The starting design was a helical minibinder of 80 residues, modelled against the ribosomal processing cysteine protease Prp from Eubacteriales. It lay with its first and third helices across a mostly helical face of the protease.

Target sequence: MIDIIFYTKNDKKYSFECSGHAGYSDYGNDIVCSAVSALVINCINSINELTDSKTKLDSDDENGGYLKFEVESALSSDVSILIESLYLGLNEIKKNYNNYIDLHIEEV

Starting binder: SEERRLIRKLAENDKRNARAFLEAVGKEELFEPAEEIIDRAEEKAEKEDNPVLGVNKGLVDVILEALGDMSFDEIMELLQ

Structure prediction before any mutation:
Amino acid sequence: MIDIIFYTKNDKKYSFECSGHAGYSDYGNDIVCSAVSALVINCINSINELTDSKTKLDSDDENGGYLKFEVESALSSDVSILIESLYLGLNEIKKNYNNYIDLHIEEV
Amino acid sequence: SEERRLIRKLAENDKRNARAFLEAVGKEELFEPAEEIIDRAEEKAEKEDNPVLGVNKGLVDVILEALGDMSFDEIMELLQ
């Protein structure tokens, strides 16, 4: 099960956290992890390459993997829409692979 | 325009990430179809209120097609 949490302020997504990849075993489910990673990496790279936002990325591959991404600067509309785009893409994958992804939003 | 240039760069990034994903899952034969899907998504996005969402839907479609190995219709044909 991959657990993904998006953090919002004033209903705007500014951060997300991914943990617990399909780490029940290393053999049978890398395609879902690969899909999630592709979208997450695409979002992070797009924000860093196409916007001037200051961001923080924490990652740890121990215990099945952990990643937290956060926008530290003021949240521009471009960055906000890129993060929202990630959420929508992950939700589409979840609809097809419900038993592999747990997707949540938490207002802070 | 500045927005059009940014959307083109996003589509280029999406193609790069699509290739990396397809290579990681062993679907390299899908490189050209994936680029066509993303090109179509970019064209449609020029007419949308949120072009970023439109372009990135192309990447999501590439991923979903590769994850399914086949579309629903293709799966049903094999099961016959």

None of these binders was made or tested, and every structure and binding effect here was computed.

The binder's first helix ran from target Leu50 and Glu49, past Asn42, to Ala35. Its third helix ran from target Ile81 and Leu82, past Leu39, to Ile31 and Tyr97. Each variant was compared with the parent sequence, the leading design at the time, and every edit refers to a binder position.

With Asp14Val, Val52Leu and Ser71Thr, the predicted association was favored over that of the parent sequence. In the first helix, Val14 gave up the aspartate's hydrogen bond to target Asn42, which found a new partner in binder Asn56. In the third, the longer Leu52 kept target Leu82 and traded Ile81 for Asp78. Loop position 71 made no lasting contact either way. Removing a charge from the interface may have helped, but no edit could be credited alone. All three were carried forward.

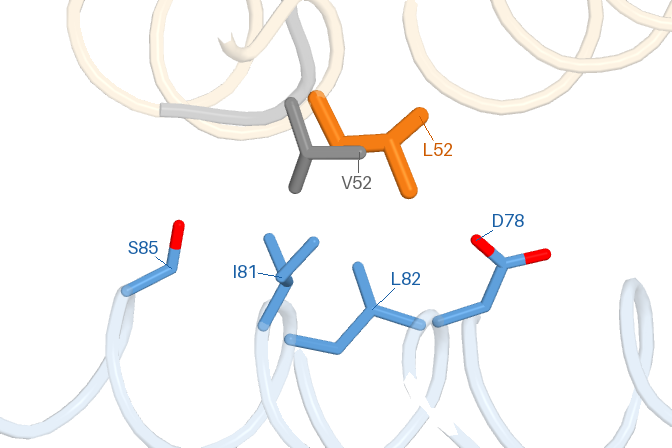
Val52Leu beside target Asp78, Ile81, Leu82 and Ser85, with the old side chain gray, the new one orange and target residues blue. Dashes in these pictures mark polar contacts in a single prediction; some don't hold up in repeat predictions, and the text doesn't count them.

Together, Leu6Ile, Leu10Asn and Asn17His were predicted to hinder binding severely. In the parent's first helix, both leucines rested on target Leu50, Leu10 also reached Leu82, and Asn17 hydrogen-bonded to Asn42. The variant could not be placed reliably, though a polar asparagine between target leucines was a plausible liability.

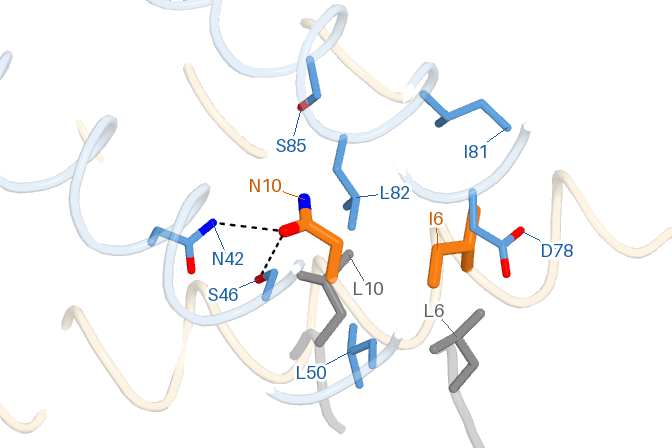
Leu10Asn and Leu6Ile near target Ser46, Leu50 and Leu82.

On its own, Leu10His was strongly detrimental to predicted binding. The histidine stayed against target Leu50 and gained a hydrogen bond to Ser46, but lost Leu82, while binder Leu52 lost target Asp78. A new hydrogen bond apparently could not replace a nonpolar side chain bridging target leucines. Leu10 stayed.

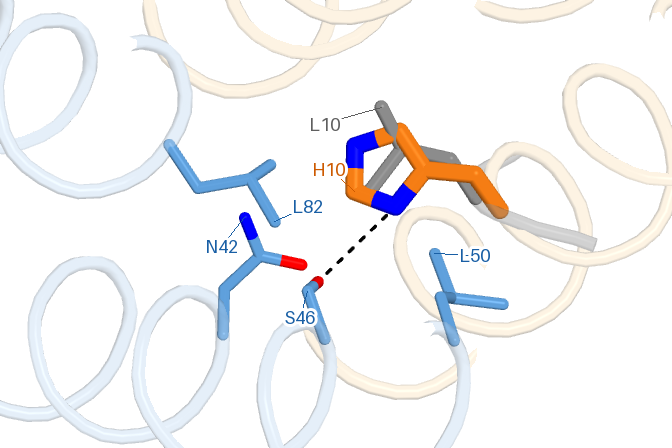
Leu10His among target Asn42, Ser46, Leu50 and Leu82.

Computed binding by the Lys9Arg, Val60Gln and Leu78Glu variant surpassed that of the parent sequence. Arg9, in the first helix, kept the lysine's contact with target Leu50 and added a hydrogen bond to the Glu49 backbone. In the third helix, Gln60 lay against target Gly89, whereas valine had met Glu92. Position 78, in the fourth helix, stayed clear of the target. Elsewhere, the binder's loop residue Asp69 engaged target Asn96 and Tyr97, and Leu64 lost target Ile93. The gain could not be divided among the edits, and all were kept.

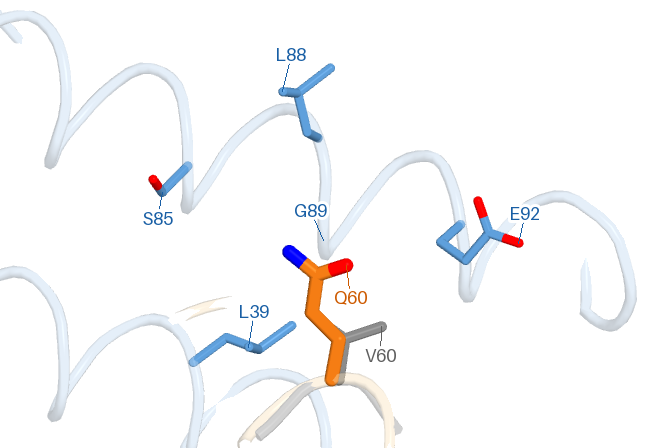
Val60Gln near target Ser85, Leu88, Gly89 and Glu92.

After Arg9Trp, Asn13Met and Leu67Arg, modelled binding was far worse than the parent's, and no dependable binding mode emerged. The edits replaced side chains that had hydrogen-bonded to target Glu49 from positions 9 and 13. They also put a charge at the end of the third helix, where leucine had covered target Ile31 and Tyr97. Any of these could have been responsible.

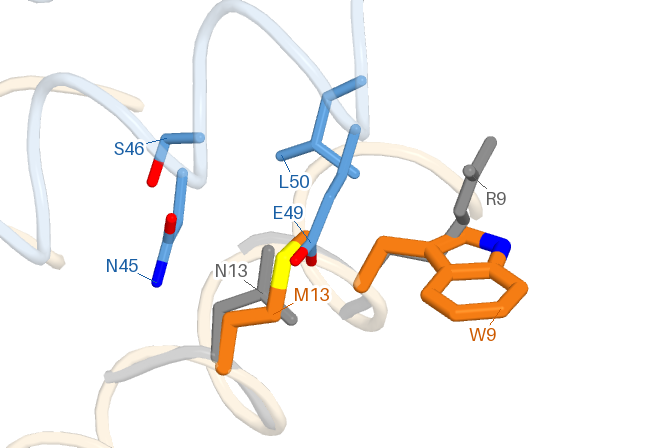
Arg9Trp and Asn13Met, overlaid on the parent's pose, near target Ser46, Glu49 and Leu50.

For Arg9Trp with Val25Thr and Gln60Gly, the computation gave much weaker binding, again without a trustworthy pose. Tryptophan lacks arginine's flexible reach toward the target's Glu49 backbone, and threonine added a hydroxyl where Val25, in the first helix, had met target Ile31. Glycine removed the side chain over target Gly89 and may have loosened the third helix.

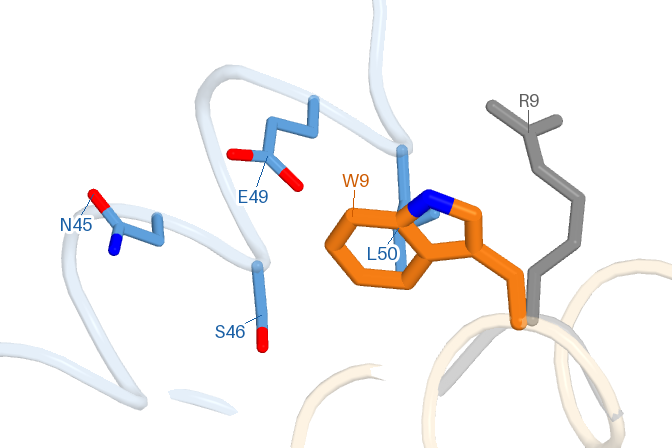
Arg9Trp, overlaid on the parent's pose, beside target Glu49 and Leu50.

For the binder carrying Arg9His, Val25Thr and Asn50Met, the predicted association was heavily disfavored. His9 still touched target Leu50 but lost the hydrogen bond to the Glu49 backbone, and binder Leu10 lost target Leu82. Thr25 kept target Ile31, while Met50, in a loop, settled against target Ile81, which asparagine had only grazed. The lost contacts may have mattered more than that addition, and the parent stood.

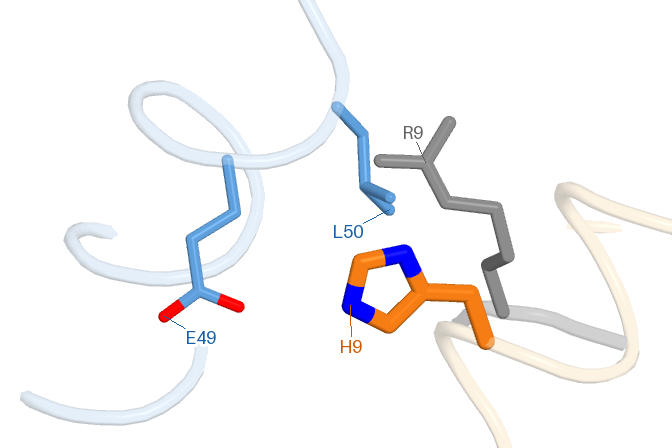
Arg9His beside target Glu49 and Leu50.

The combination of Arg4Glu, Leu53Tyr and Leu67Met was roughly binding-neutral in the model. Position 4, in the first helix, remained out of contact. In the third helix, Tyr53 added target Leu88 to Ser85, and Met67 spread from Ile31 and Tyr97 onto Val32, Ala35 and Ile93. However, binder Asn56 lost its hydrogen bond to target Ser85, and binder Ile63 lost target Ile93. Gains and losses may have cancelled, and the edits were not adopted.

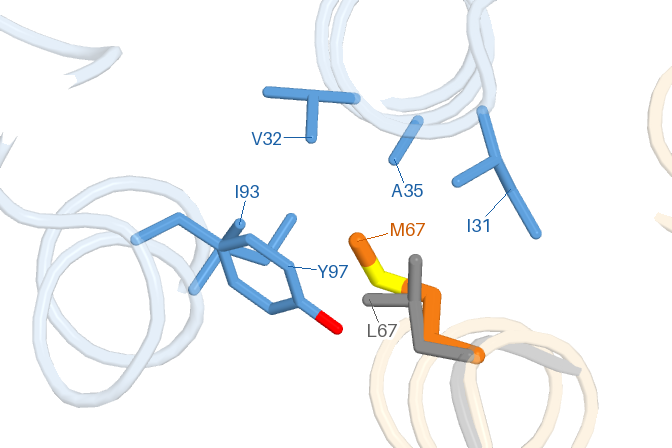
Leu67Met among target Ile31, Val32, Ala35, Ile93 and Tyr97.

For predicted binding, Asn13Ile was beneficial. This first-helix asparagine had hydrogen-bonded to target Glu49, whereas isoleucine nestled against Ser46, Glu49 and Leu50. Binder Leu53 and Leu64 also picked up target Ile81 and Glu92, respectively, although Asp69 eased away from target Asn96. Extending the nonpolar cover around target Leu50 seemed worth more than the hydrogen bond, particularly with binder Arg16 still forming a salt bridge to Glu49. Ile13 joined the parent sequence.

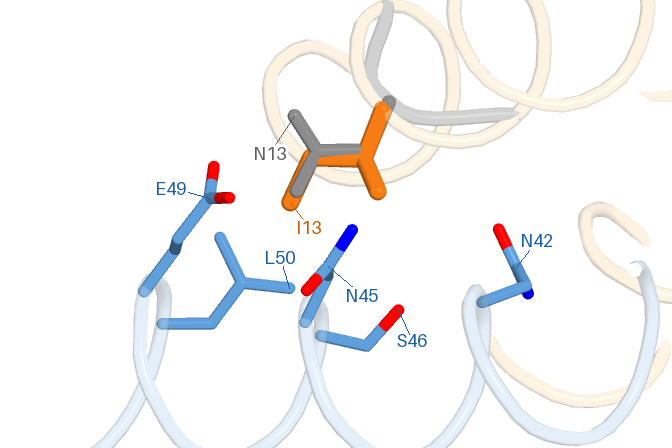
Asn13Ile beside target Ser46, Glu49 and Leu50.

Modelled binding by the Leu6Gly, Leu53Glu and Leu67Asn variant trailed far behind the parent's. These leucines had covered target Leu50, Ile81 and Ser85, and Ile31 and Tyr97, respectively. No convincing pose was found, perhaps because nonpolar contact was stripped from both ends of the interface at once.

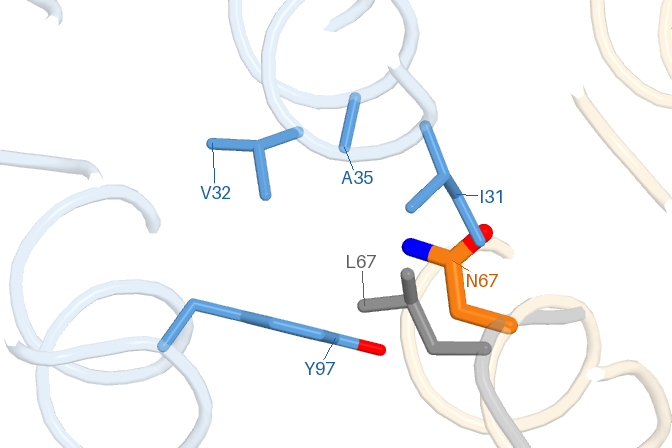
Leu67Asn near target Ile31, Val32, Ala35 and Tyr97.

Binding after Leu64Asp was predicted to be worse than the parent's. The third-helix leucine had leaned on target Glu92, but aspartate made no stable contact. Binder Leu53, Gln60 and Ile63 also lost target Ile81, Gly89 and Ile93, respectively. A short acid beside a glutamate probably brought repulsion and unsettled the helix's fit, so Leu64 was retained.

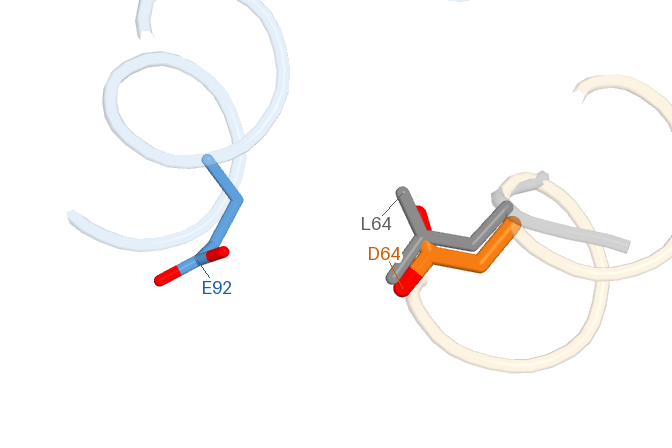
Leu64Asp next to target Glu92.

The computation gave weaker binding for Arg9His, Val25Leu and Lys27Arg. This time His9 touched both target Glu49 and Leu50 and hydrogen-bonded to Glu49, though the arginine's bond to the backbone was gone. Leu25 kept target Ile31, while loop residue Arg27 lost the lysine's faint contact with it. These modest shifts did not clearly explain the decline.

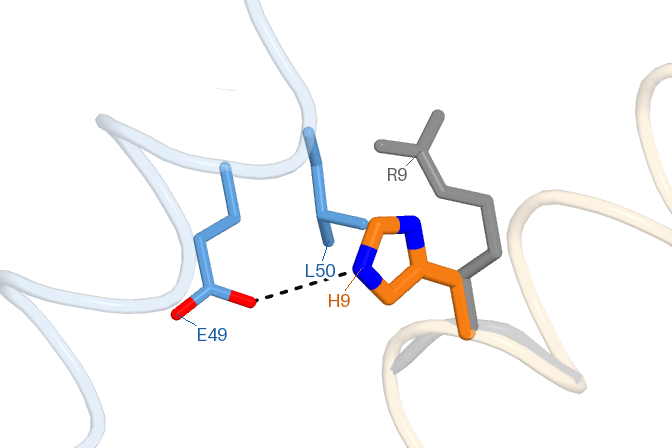
Arg9His against target Glu49 and Leu50.

With Ile63Tyr, Leu64Lys and Asp69Ser, the predicted association was strongly disfavored, and the binder could not be positioned with confidence. Ile63 had sat in the third helix among target Ala35, Leu39 and Ile93, a space tyrosine may have overfilled. The other edits replaced the leucine against target Glu92 and the aspartate that had hydrogen-bonded to Tyr97, so the cause remained open.

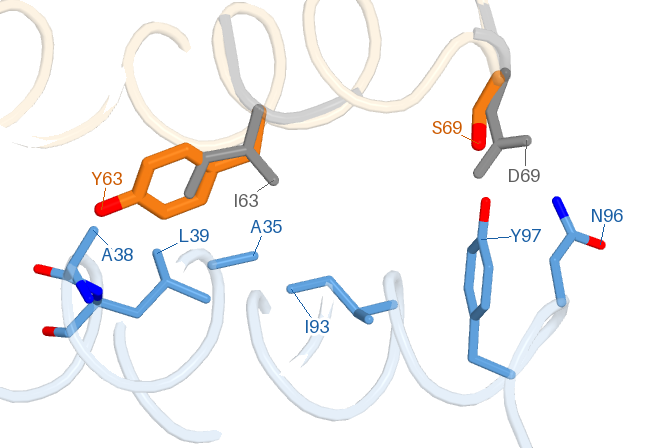
Ile63Tyr and Asp69Ser, overlaid on the parent's pose, near target Ala35, Leu39, Ile93, Asn96 and Tyr97.

Arg16Lys, Phe21Asp and Leu67Phe were computed to hinder binding greatly, leaving no reliable pose. In the first helix, Phe21 had lain over target Ser34, Ala35 and Ala38, a shallow surface that offers little to a charge. Aspartate was therefore a likely suspect, but lysine could also have altered the salt bridge to target Glu49, and a rigid ring might have fitted poorly between target Ile31 and Tyr97.

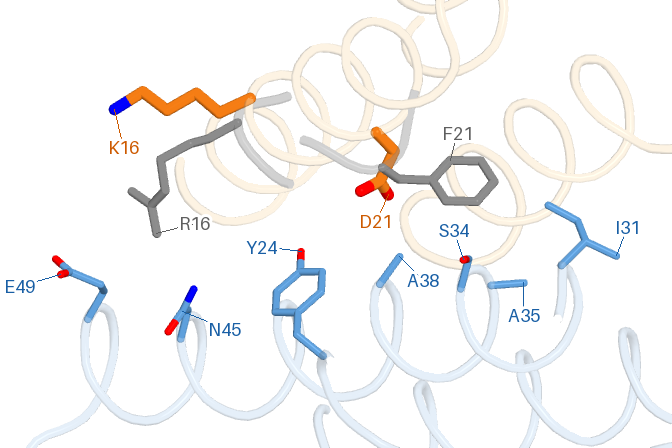
Phe21Asp and Arg16Lys near target Ser34, Ala35, Ala38 and Glu49.

Leu59Lys alone was highly detrimental to modelled binding. This third-helix leucine had pressed against target Leu39 and Asn42 in the middle of the interface. The variant gave no credible pose, probably because the lysine's charge would have been buried there without a partner.

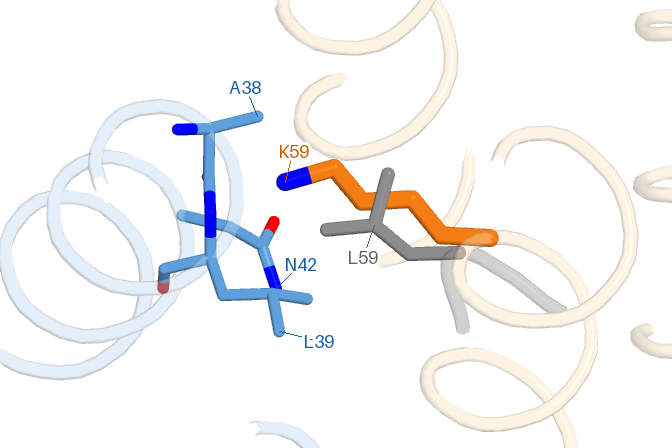
Leu59Lys facing target Ala38, Leu39 and Asn42.

Predicted binding by the Lys27Leu variant resembled the parent's. The loop lysine had only brushed target Ile31, and leucine made no lasting contact, although binder Gln60 gained a hydrogen bond to the target's Ser85 backbone. This position seemed too peripheral to reward a nonpolar side chain, and the edit was left out.

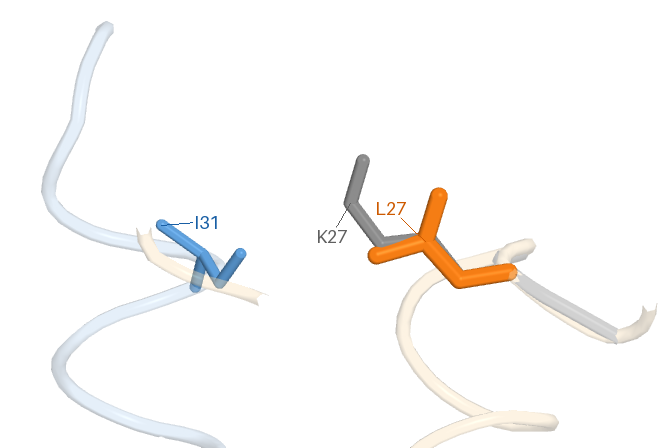
Lys27Leu near target Ile31.

The best design overall carried Lys9Arg, Asn13Ile, Asp14Val, Val52Leu, Val60Gln, Ser71Thr and Leu78Glu. Its interface was modelled with confidence, and it was predicted to bind far better than the starting design.

Final binder: SEERRLIRRLAEIVKRNARAFLEAVGKEELFEPAEEIIDRAEEKAEKEDNPLLGVNKGLQDVILEALGDMTFDEIMEELQ

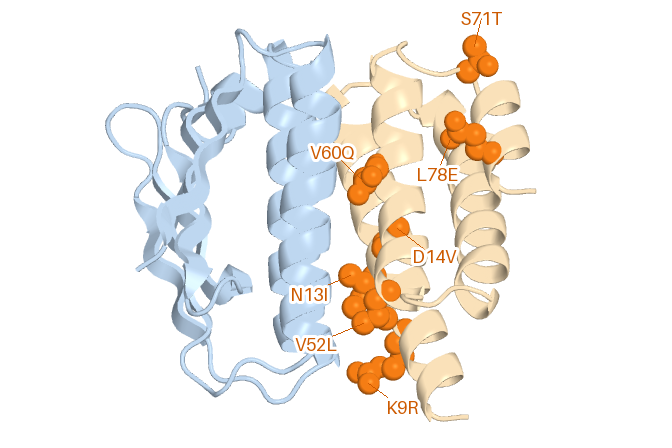
The final complex, with the target pale blue, the binder pale orange and side chains that differ from the start shown as orange spheres.

The predictions favored a nonpolar core along the binder's first and third helices. The clearest evidence came from single edits: leucine at 10 bridging target Leu50 and Leu82, isoleucine at 13 beside target Leu50, leucine at 59 on target Leu39, and leucine at 64 against target Glu92. Grouped edits gave less certain support for Leu6, Phe21, Leu52 and Ile63, and for leucine or methionine at 67 against target Ile31 and Tyr97. Around that core, the favored design used Arg9 and Arg16 to hold target Glu49, Asn17 and Asn56 to meet target Asn42, and Asp69 to reach target Tyr97.

The predictions argued against polar or charged side chains in the core, an acid facing target Glu92 and, more tentatively, aromatic rings at binder position 9. Where a position faced the target's leucines, they favored nonpolar packing, even at the price of a hydrogen bond.